Scientist: The target is the transcription antitermination protein NusB: MGKKSEKFERFSGKGRTGTRQLLLQVLYQHQMNKDDLETLLKQSLKIKEFSRIDQDYYQILLKEVLENRDQIDEMTLKYLDRPIEQVDPIEKAIIWIAASEILFHRDVPVPVVINEAVELAKVFGAEGSYQFVNAVLDALKTDHS

The starting minibinder is: SIIKELKRVLKRVFEKVGAGNVVEKIMSLSTLKEKVELTEEKFEEVEENNDIPDKDIIQVRLILQKARNELKNQ

The predicted pose of the binder on its target:
Amino acid sequence: MGKKSEKFERFSGKGRTGTRQLLLQVLYQHQMNKDDLETLLKQSLKIKEFSRIDQDYYQILLKEVLENRDQIDEMTLKYLDRPIEQVDPIEKAIIWIAASEILFHRDVPVPVVINEAVELAKVFGAEGSYQFVNAVLDALKTDHS
Amino acid sequence: SIIKELKRVLKRVFEKVGAGNVVEKIMSLSTLKEKVELTEEKFEEVEENNDIPDKDIIQVRLILQKARNELKNQ
């Protein structure tokens, strides 16, 4: 049993929640500008909130999302209630973050991942975004738990 | 609409620090471009003079990015 698998506080504490919030901002930017990992990381160092997040987790997760976003889109396609082109960029970024955690960070409890994603959607998404995000991620969890 | 979303976000964030009058000034401008530019200026001042929660800062940054993307498509 690893140190991380024994501590829920690390996975859902303010450092990790803030990490996901900043990743959402940067992944929205990425969808608009197509900036690569190196560019996004250099810009992240200049954001004042970067000093208050889990920086190692941020860098790992950003890299994984950018490397796997096409795969994640393909894997979640069948759970969408609409064409992928109609998925809000905020919703897509949230799904990228959470799906990467579910698929590639098996030491993070899936209920924590989904709850954090739903909270992101409530704060940053549109009306109804959190229900959509929850449905997609719950289906993904069921098929990959 | 993007203008309604901008107003909602700015009211939520600025009113917490007693800057609701700034929101009304921003919303009185006639164009989205003018609203965005004044928002950027005034939020910098609010951020310098107040302790704004990180999620609120990010929310303002996101709505401004959305608004600038709307302007780009016009």

Colleague: All the structures and outcomes here are computed predictions, and none has been checked by experiment.

Scientist: In binder helix 4, K55 grazes the target's Q21 and F124, while I58 rests against both and L22. How does predicted affinity change with K55L and I58Y?

Colleague: It falls sharply, so the starting design remains the running best. The mutant has no reliable bound pose. Tyrosine may be too bulky for the space isoleucine fills, though K55L could share the blame.

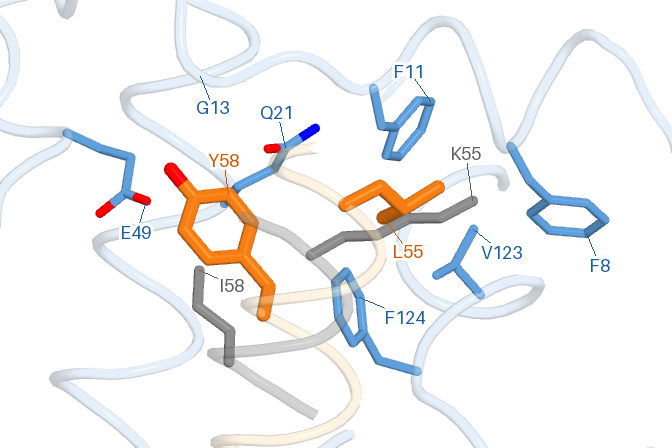
I58Y and K55L, with old side chains gray, new ones orange, and target residues, including Q21, V123 and F124, blue. Each close-up shows one of several predicted models, with close polar atoms joined by dashes; a bond that most other predictions lack is treated as absent in the text.

Scientist: On the same helix, L62 nestles among the target's Q25, Y28, I90 and F124, and binder Q65 leans on that Y28. Is the L62V, Q65P mutant a stronger or weaker binder?

Colleague: Much weaker, by prediction, and it cannot be placed on the target with confidence. Proline lacks the backbone NH that a helix needs for hydrogen bonding, so it may distort helix 4, while valine has less reach than leucine.

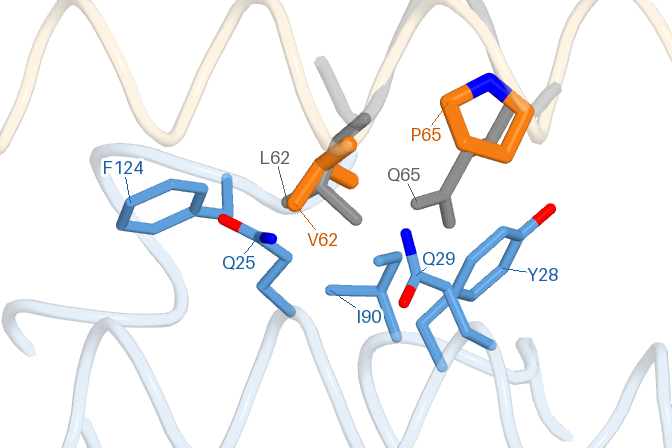
L62V and Q65P with the target's Q25, Y28, I90 and F124.

Scientist: Were the binder to carry I58K and Q65H, changing the residues against the target's Q21, L22, F124 and Y28, how would it fare?

Colleague: Likely far worse than the running best. No convincing complex emerges. Burying a charged lysine beside the target's greasy L22 and F124 is a plausible cost, but the histidine's effect can't be separated from it.

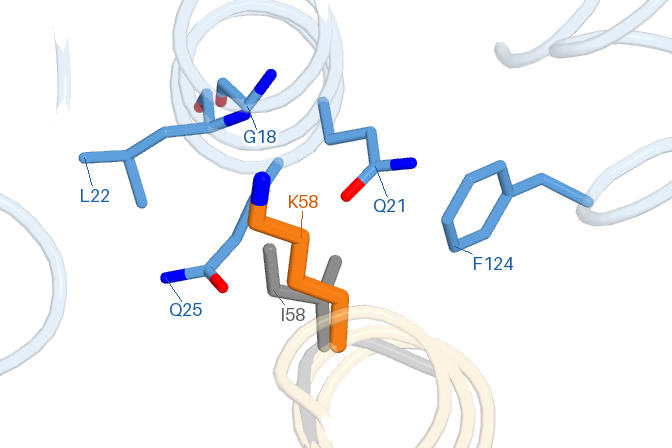
I58K laid onto the earlier design's pose, near the target's Q21, L22 and F124.

Scientist: Binder I52 sits in a loop with no lasting target contact, and Q65 touches only the target's Y28. What would you expect from I52L with Q65I?

Colleague: Expect much stronger binding. This becomes the running best. Binder L52 still makes no consistent contact, but I65 lies against the target's Y28, Q29 and M32. Covering the aromatic ring and methionine with a nonpolar side chain probably explains the gain, although the loop substitution may contribute.

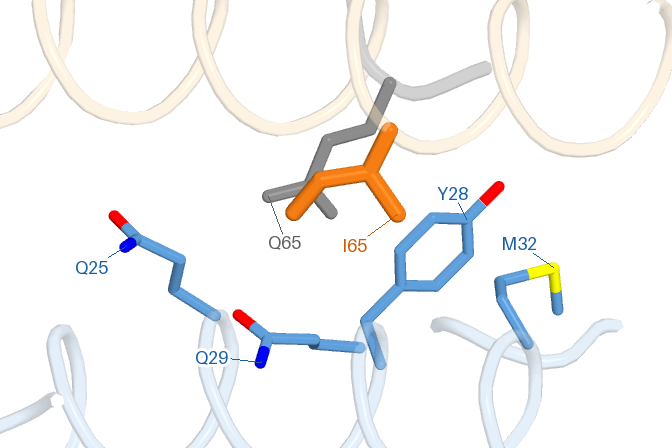
Q65I with the target's Y28, Q29 and M32.

Scientist: Binder I65 now covers that patch, with N69 on the target's M32 and K55 on its V123. Is K55Y, I65E and N69Q together an upgrade?

Colleague: No, a large predicted downgrade, without a dependable pose. I suspect the glutamate, which would put a charge against the target's Y28 and M32, but either of the other substitutions could also hurt.

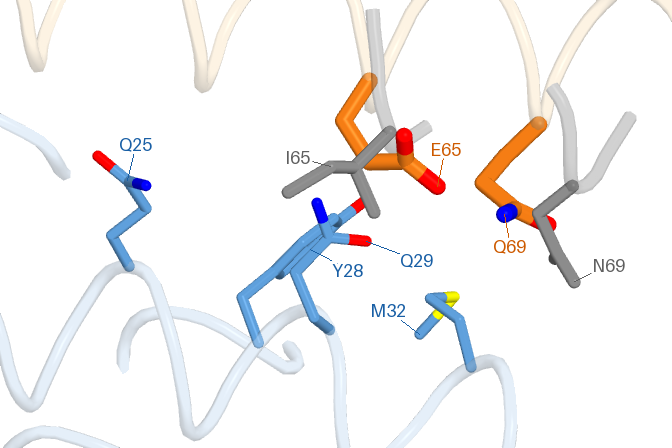
I65E and N69Q with the target's Y28, Q29 and M32.

Scientist: Binder K66 also lies on the target's Y28, next to binder I65. Is I65V with K66W predicted to strengthen or weaken binding?

Colleague: To weaken it greatly. Valine keeps the target's Y28 and M32 but loses Q29, and tryptophan, for all its size, reaches only Y28. The shorter residue at 65 may cover the patch less well, and the large ring may fit awkwardly.

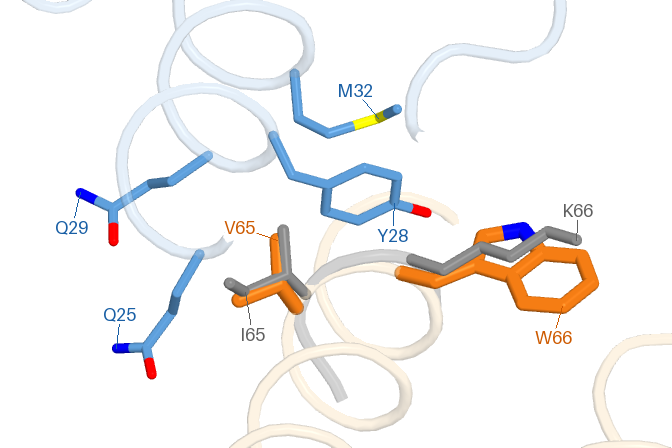
I65V and K66W with the target's Y28, Q29 and M32.

Scientist: Binder L62 sits among the target's Q25, Y28, I90 and F124. Farther along helix 4, K66 meets target Y28 and K72 hydrogen-bonds to the backbone of target M32. What do L62V, K66R and K72R do to predicted affinity?

Colleague: It drops steeply. Valine retains only the target's Q25. Binder R66 stays on target Y28, but R72 loses the hydrogen bond and I65 slips off target M32. Valine seems too short for this pocket, though the arginines complicate that reading.

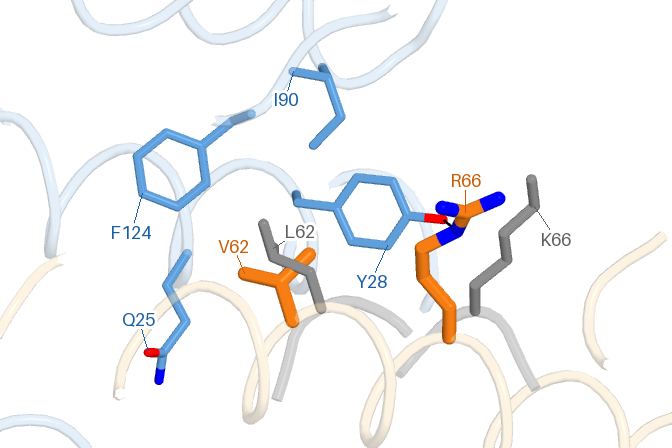
L62V and K66R with the target's Q25, Y28, I90 and F124.

Scientist: In binder helix 3, E47 forms a salt bridge with the target's K48 but lies near its like-charged E49. Is E47Q, with L62I in the pocket, stronger or weaker than the running best?

Colleague: Neither, it is predicted to be about on par, and isn't kept. Isoleucine preserves all of leucine's pocket partners. Glutamine only brushes target K48, so losing the salt bridge may be offset by relief from the repulsion.

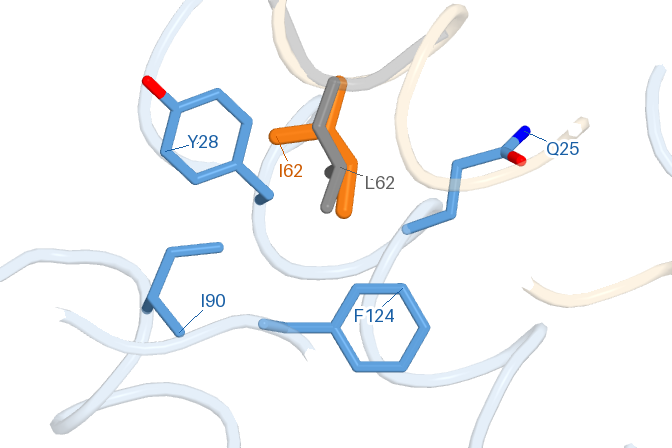
L62I with the target's Q25, Y28, I90 and F124.

Scientist: Binder K7, in helix 1, has no regular target contact. In helix 4, Q59 hydrogen-bonds to the backbone of target V123 and touches target F124, while N69 touches target M32. How would K7R, Q59L and N69Y fare?

Colleague: Likely better, and all three go into the running best. Leucine gives up the hydrogen bond but stays on target F124, tyrosine stays on target M32, and arginine remains off the interface. More hydrophobic side chains may suit those nonpolar partners, but no single substitution can be credited.

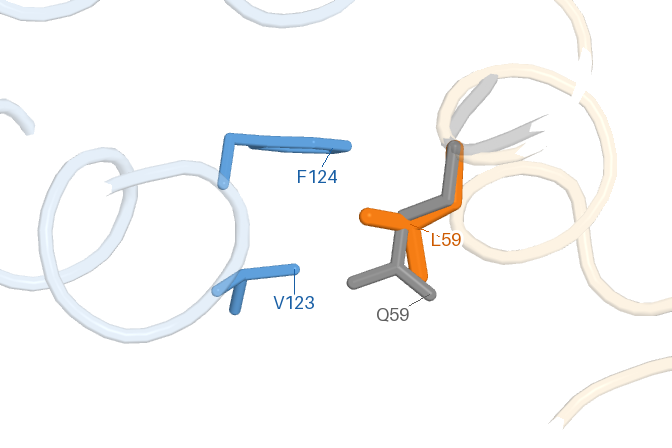
Q59L with the target's V123 and F124.

Scientist: At the start of helix 4, binder D54 makes a salt bridge with the target's R52 while pressing against its acidic E49. What would you expect from D54E, with L62M in the pocket?

Colleague: Expect weaker binding. Glutamate still touches target E49 but loses the salt bridge. Methionine keeps the pocket contacts and adds target L24. The lost charge pairing or methionine's flexibility may outweigh that addition.

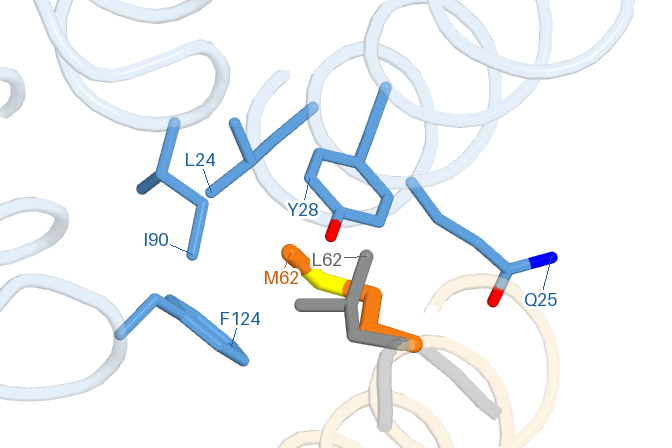
L62M with the target's L24, Q25, Y28, I90 and F124.

Scientist: Is L62Y with K66A an upgrade, replacing the pocket leucine and the lysine on the target's Y28?

Colleague: No, it is modelled as a severe downgrade, with no trustworthy placement. The pocket may lack room for a rigid ring with a polar hydroxyl, and alanine would offer target Y28 less surface than lysine does.

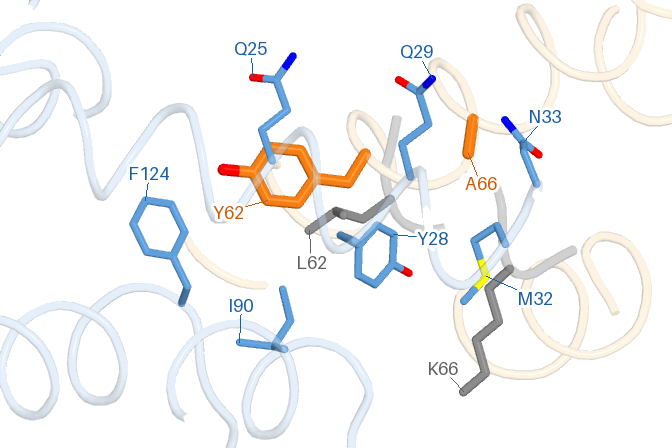
L62Y and K66A with the target's Q25, Y28, I90 and F124.

Scientist: Binder D54 still meets the target's E49 and R52, and I58 now touches its Q21 and F124. Is D54I with I58V predicted to strengthen or weaken binding?

Colleague: To strengthen it, giving a new running best. Binder I54 contacts the target's G18, L22, E49 and R52, and V58 its Q21, Q25 and F124. Binder L52 and K55 gain backbone hydrogen bonds to target R52 and Q21, respectively, and binder I57 meets target E49. Broader packing and less acid repulsion probably outweigh the losses: the salt bridge at 54, binder K55's contact with target V123, and binder R61's hydrogen bond to target Q25.

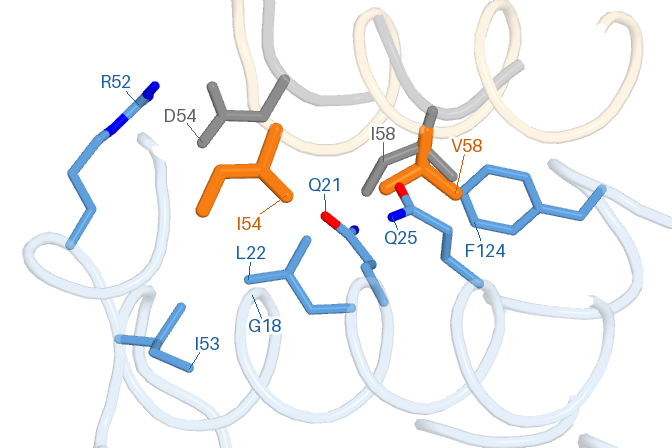
D54I and I58V with the target's G18, Q21, L22, Q25, R52 and F124.

Scientist: Binder L52 bonds through its backbone to target R52, L59 lies on target F124, and L62 fills the pocket. Describe the change in predicted affinity with L52I, L59A and L62A.

Colleague: It falls a long way. The backbone bond survives and binder A59 still meets target F124, but A62 merely skims target Y28. An emptied pocket is the likeliest cause.

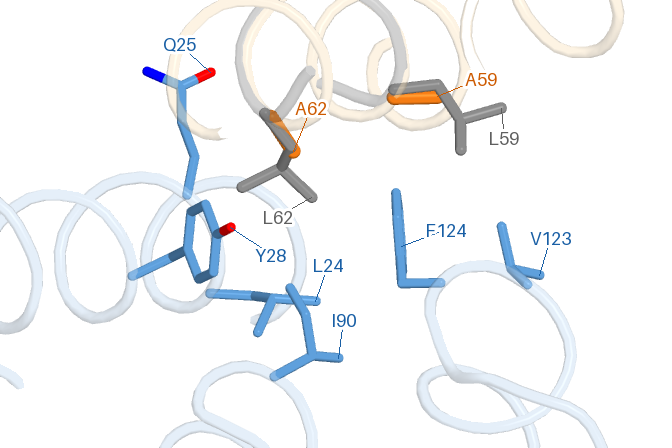
L62A and L59A with the target's Q25, Y28, I90 and F124.

Scientist: The binder's loop residue P53 just brushes target R52, and its K55 has a backbone hydrogen bond to target Q21. Is the P53S, K55A mutant stronger or weaker?

Colleague: Neither, predicted binding is about level, so the running best stands. Serine makes the same light contact and alanine keeps the hydrogen bond. A bond made by the backbone presumably has little need of the lysine side chain.

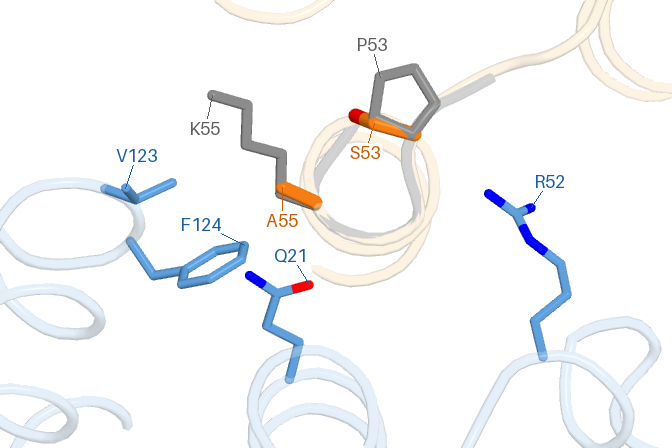
K55A and P53S with the target's Q21, R52, V123 and F124.

Scientist: Binder I54 spans the target's G18, L22, E49 and R52. In mid-helix, binder R61 rests on target Q25 and forms a salt bridge with target E49. How would a binder carrying I54S and R61Y fare?

Colleague: Likely much worse. Serine only grazes the target's Q21 and E49. Tyrosine keeps target Q25 but cannot make the salt bridge, and binder V58 loses its own contact with Q25. Both the lost packing and the lost charge probably matter.

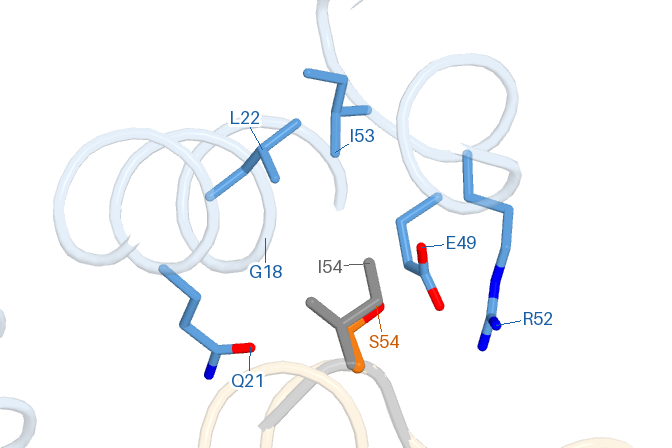
I54S with the target's G18, Q21, L22, E49 and R52.

Scientist: In the binder's loop, D51 and P53 each make only glancing contact with target R52. What would you expect from D51E and P53S?

Colleague: Expect roughly unchanged binding, so neither is kept. Glutamate forms a salt bridge with target R52, while serine still brushes it. Binder K55 and V58 also pick up target V123 and L22, respectively. These added contacts don't explain the flat result.

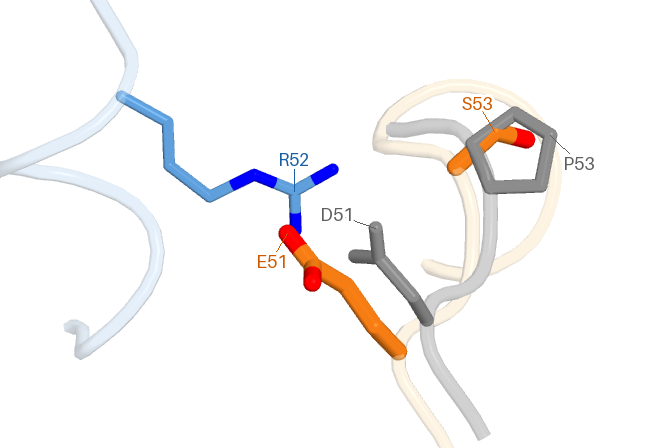
D51E and P53S with the target's R52.

Scientist: Binder R61 holds the target's Q25 and E49, L62 occupies the pocket, and Y69 covers target M32. Is the R61M, L62F, Y69L mutant an upgrade?

Colleague: No, a major predicted downgrade, and its binding mode is uncertain. Methionine cannot pair with target E49's charge, and phenylalanine may crowd the pocket, as suspected for tyrosine. The part played by Y69L is unclear.

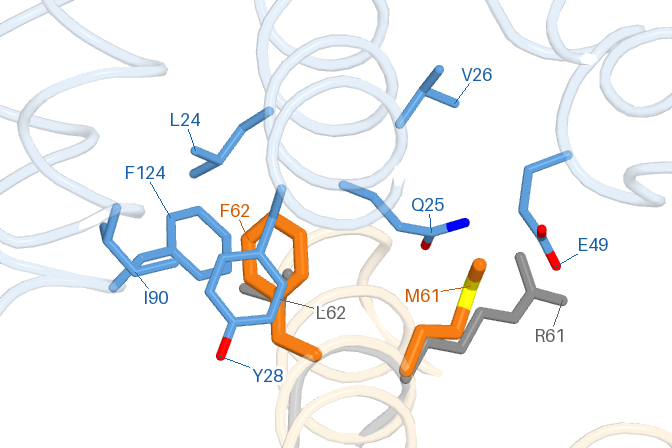
L62F and R61M laid onto the earlier design's pose, near the target's Q25, Y28, E49, I90 and F124.

Scientist: Binder R12, in helix 1, scarcely reaches target V123, just as D51 scarcely reaches target R52. Is R12G with D51E predicted to strengthen or weaken binding?

Colleague: Neither; predicted binding stays about the same, and the running best is unchanged. Glycine makes no lasting contact, glutamate lies against target R52 and forms a salt bridge, and binder K55 regains target V123. The bridge again brings no evident benefit, perhaps because water competes for those charges.

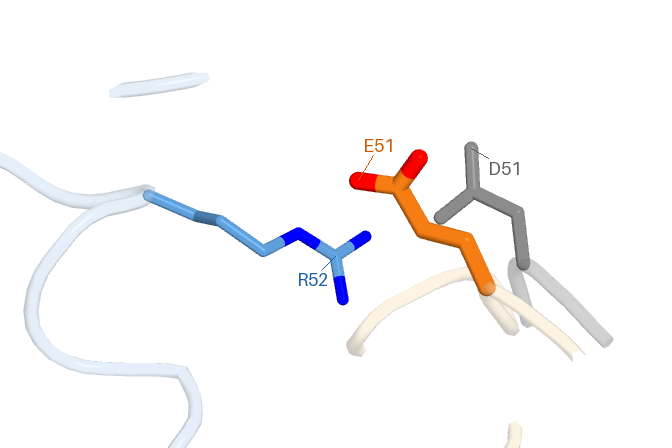
D51E with the target's R52.

Scientist: Binder K55 has its backbone bond to target Q21, L62 is in the pocket, and K72 now has no stable partner. How does predicted affinity respond to K55A, L62I and K72R?

Colleague: It holds steady, so these aren't adopted. Alanine keeps the backbone bond and isoleucine the pocket contacts, which probably explains the tolerance. Arginine hydrogen-bonds to the target's N33 and M32 backbone, binder E47 gains a backbone bond to target K48, and binder V58 reaches target L22, all without evident net gain.

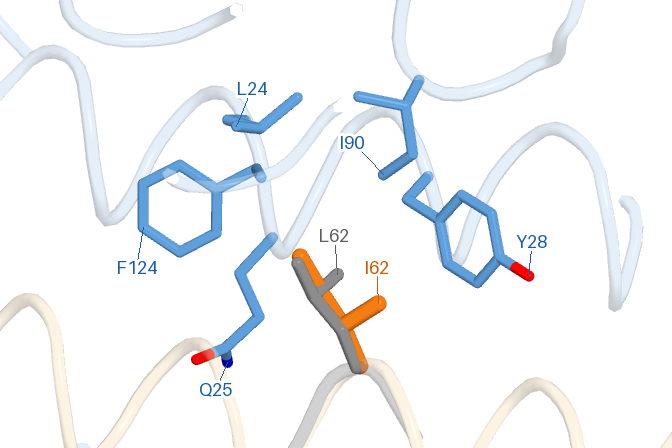
L62I with the target's L24, Q25, Y28, I90 and F124.

Scientist: Which design is best overall?

Colleague: The one carrying K7R, I52L, D54I, I58V, Q59L, Q65I and N69Y. It has a confidently modelled interface and is predicted to bind far better than the start: SIIKELRRVLKRVFEKVGAGNVVEKIMSLSTLKEKVELTEEKFEEVEENNDLPIKDIVLVRLILIKARYELKNQ

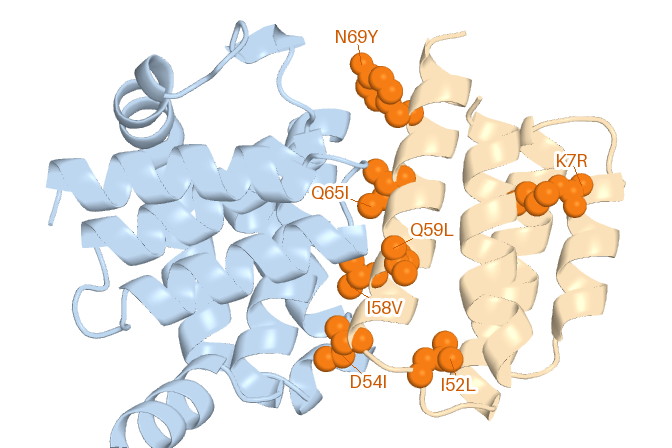
The whole final complex, with the target pale blue, the binder pale orange, and side chains that differ from the start as orange spheres.

Scientist: What does this target want from a binder?

Colleague: The predictions favor a stripe of aliphatic side chains along helix 4. At its center, position 62 wants leucine or isoleucine among the target's Q25, Y28, I90 and F124. Isoleucine is favored at 65, over the target's Y28, Q29 and M32, and at 54, by its G18 and L22, paired with valine at 58. Leucine at 59 and tyrosine at 69 appear to suit target F124 and M32, while arginine at 61 supplies a charge partner for target E49.

They disfavor small or aromatic residues at 62, lysine or tyrosine at 58, proline, glutamate or valine at 65, serine at 54, and losing the charge at 61, though each of those lessons comes from combined substitutions. Extra polar contacts at the edges, from 51 or 72, bring no clear predicted gain, so a close nonpolar fit along the helix comes first.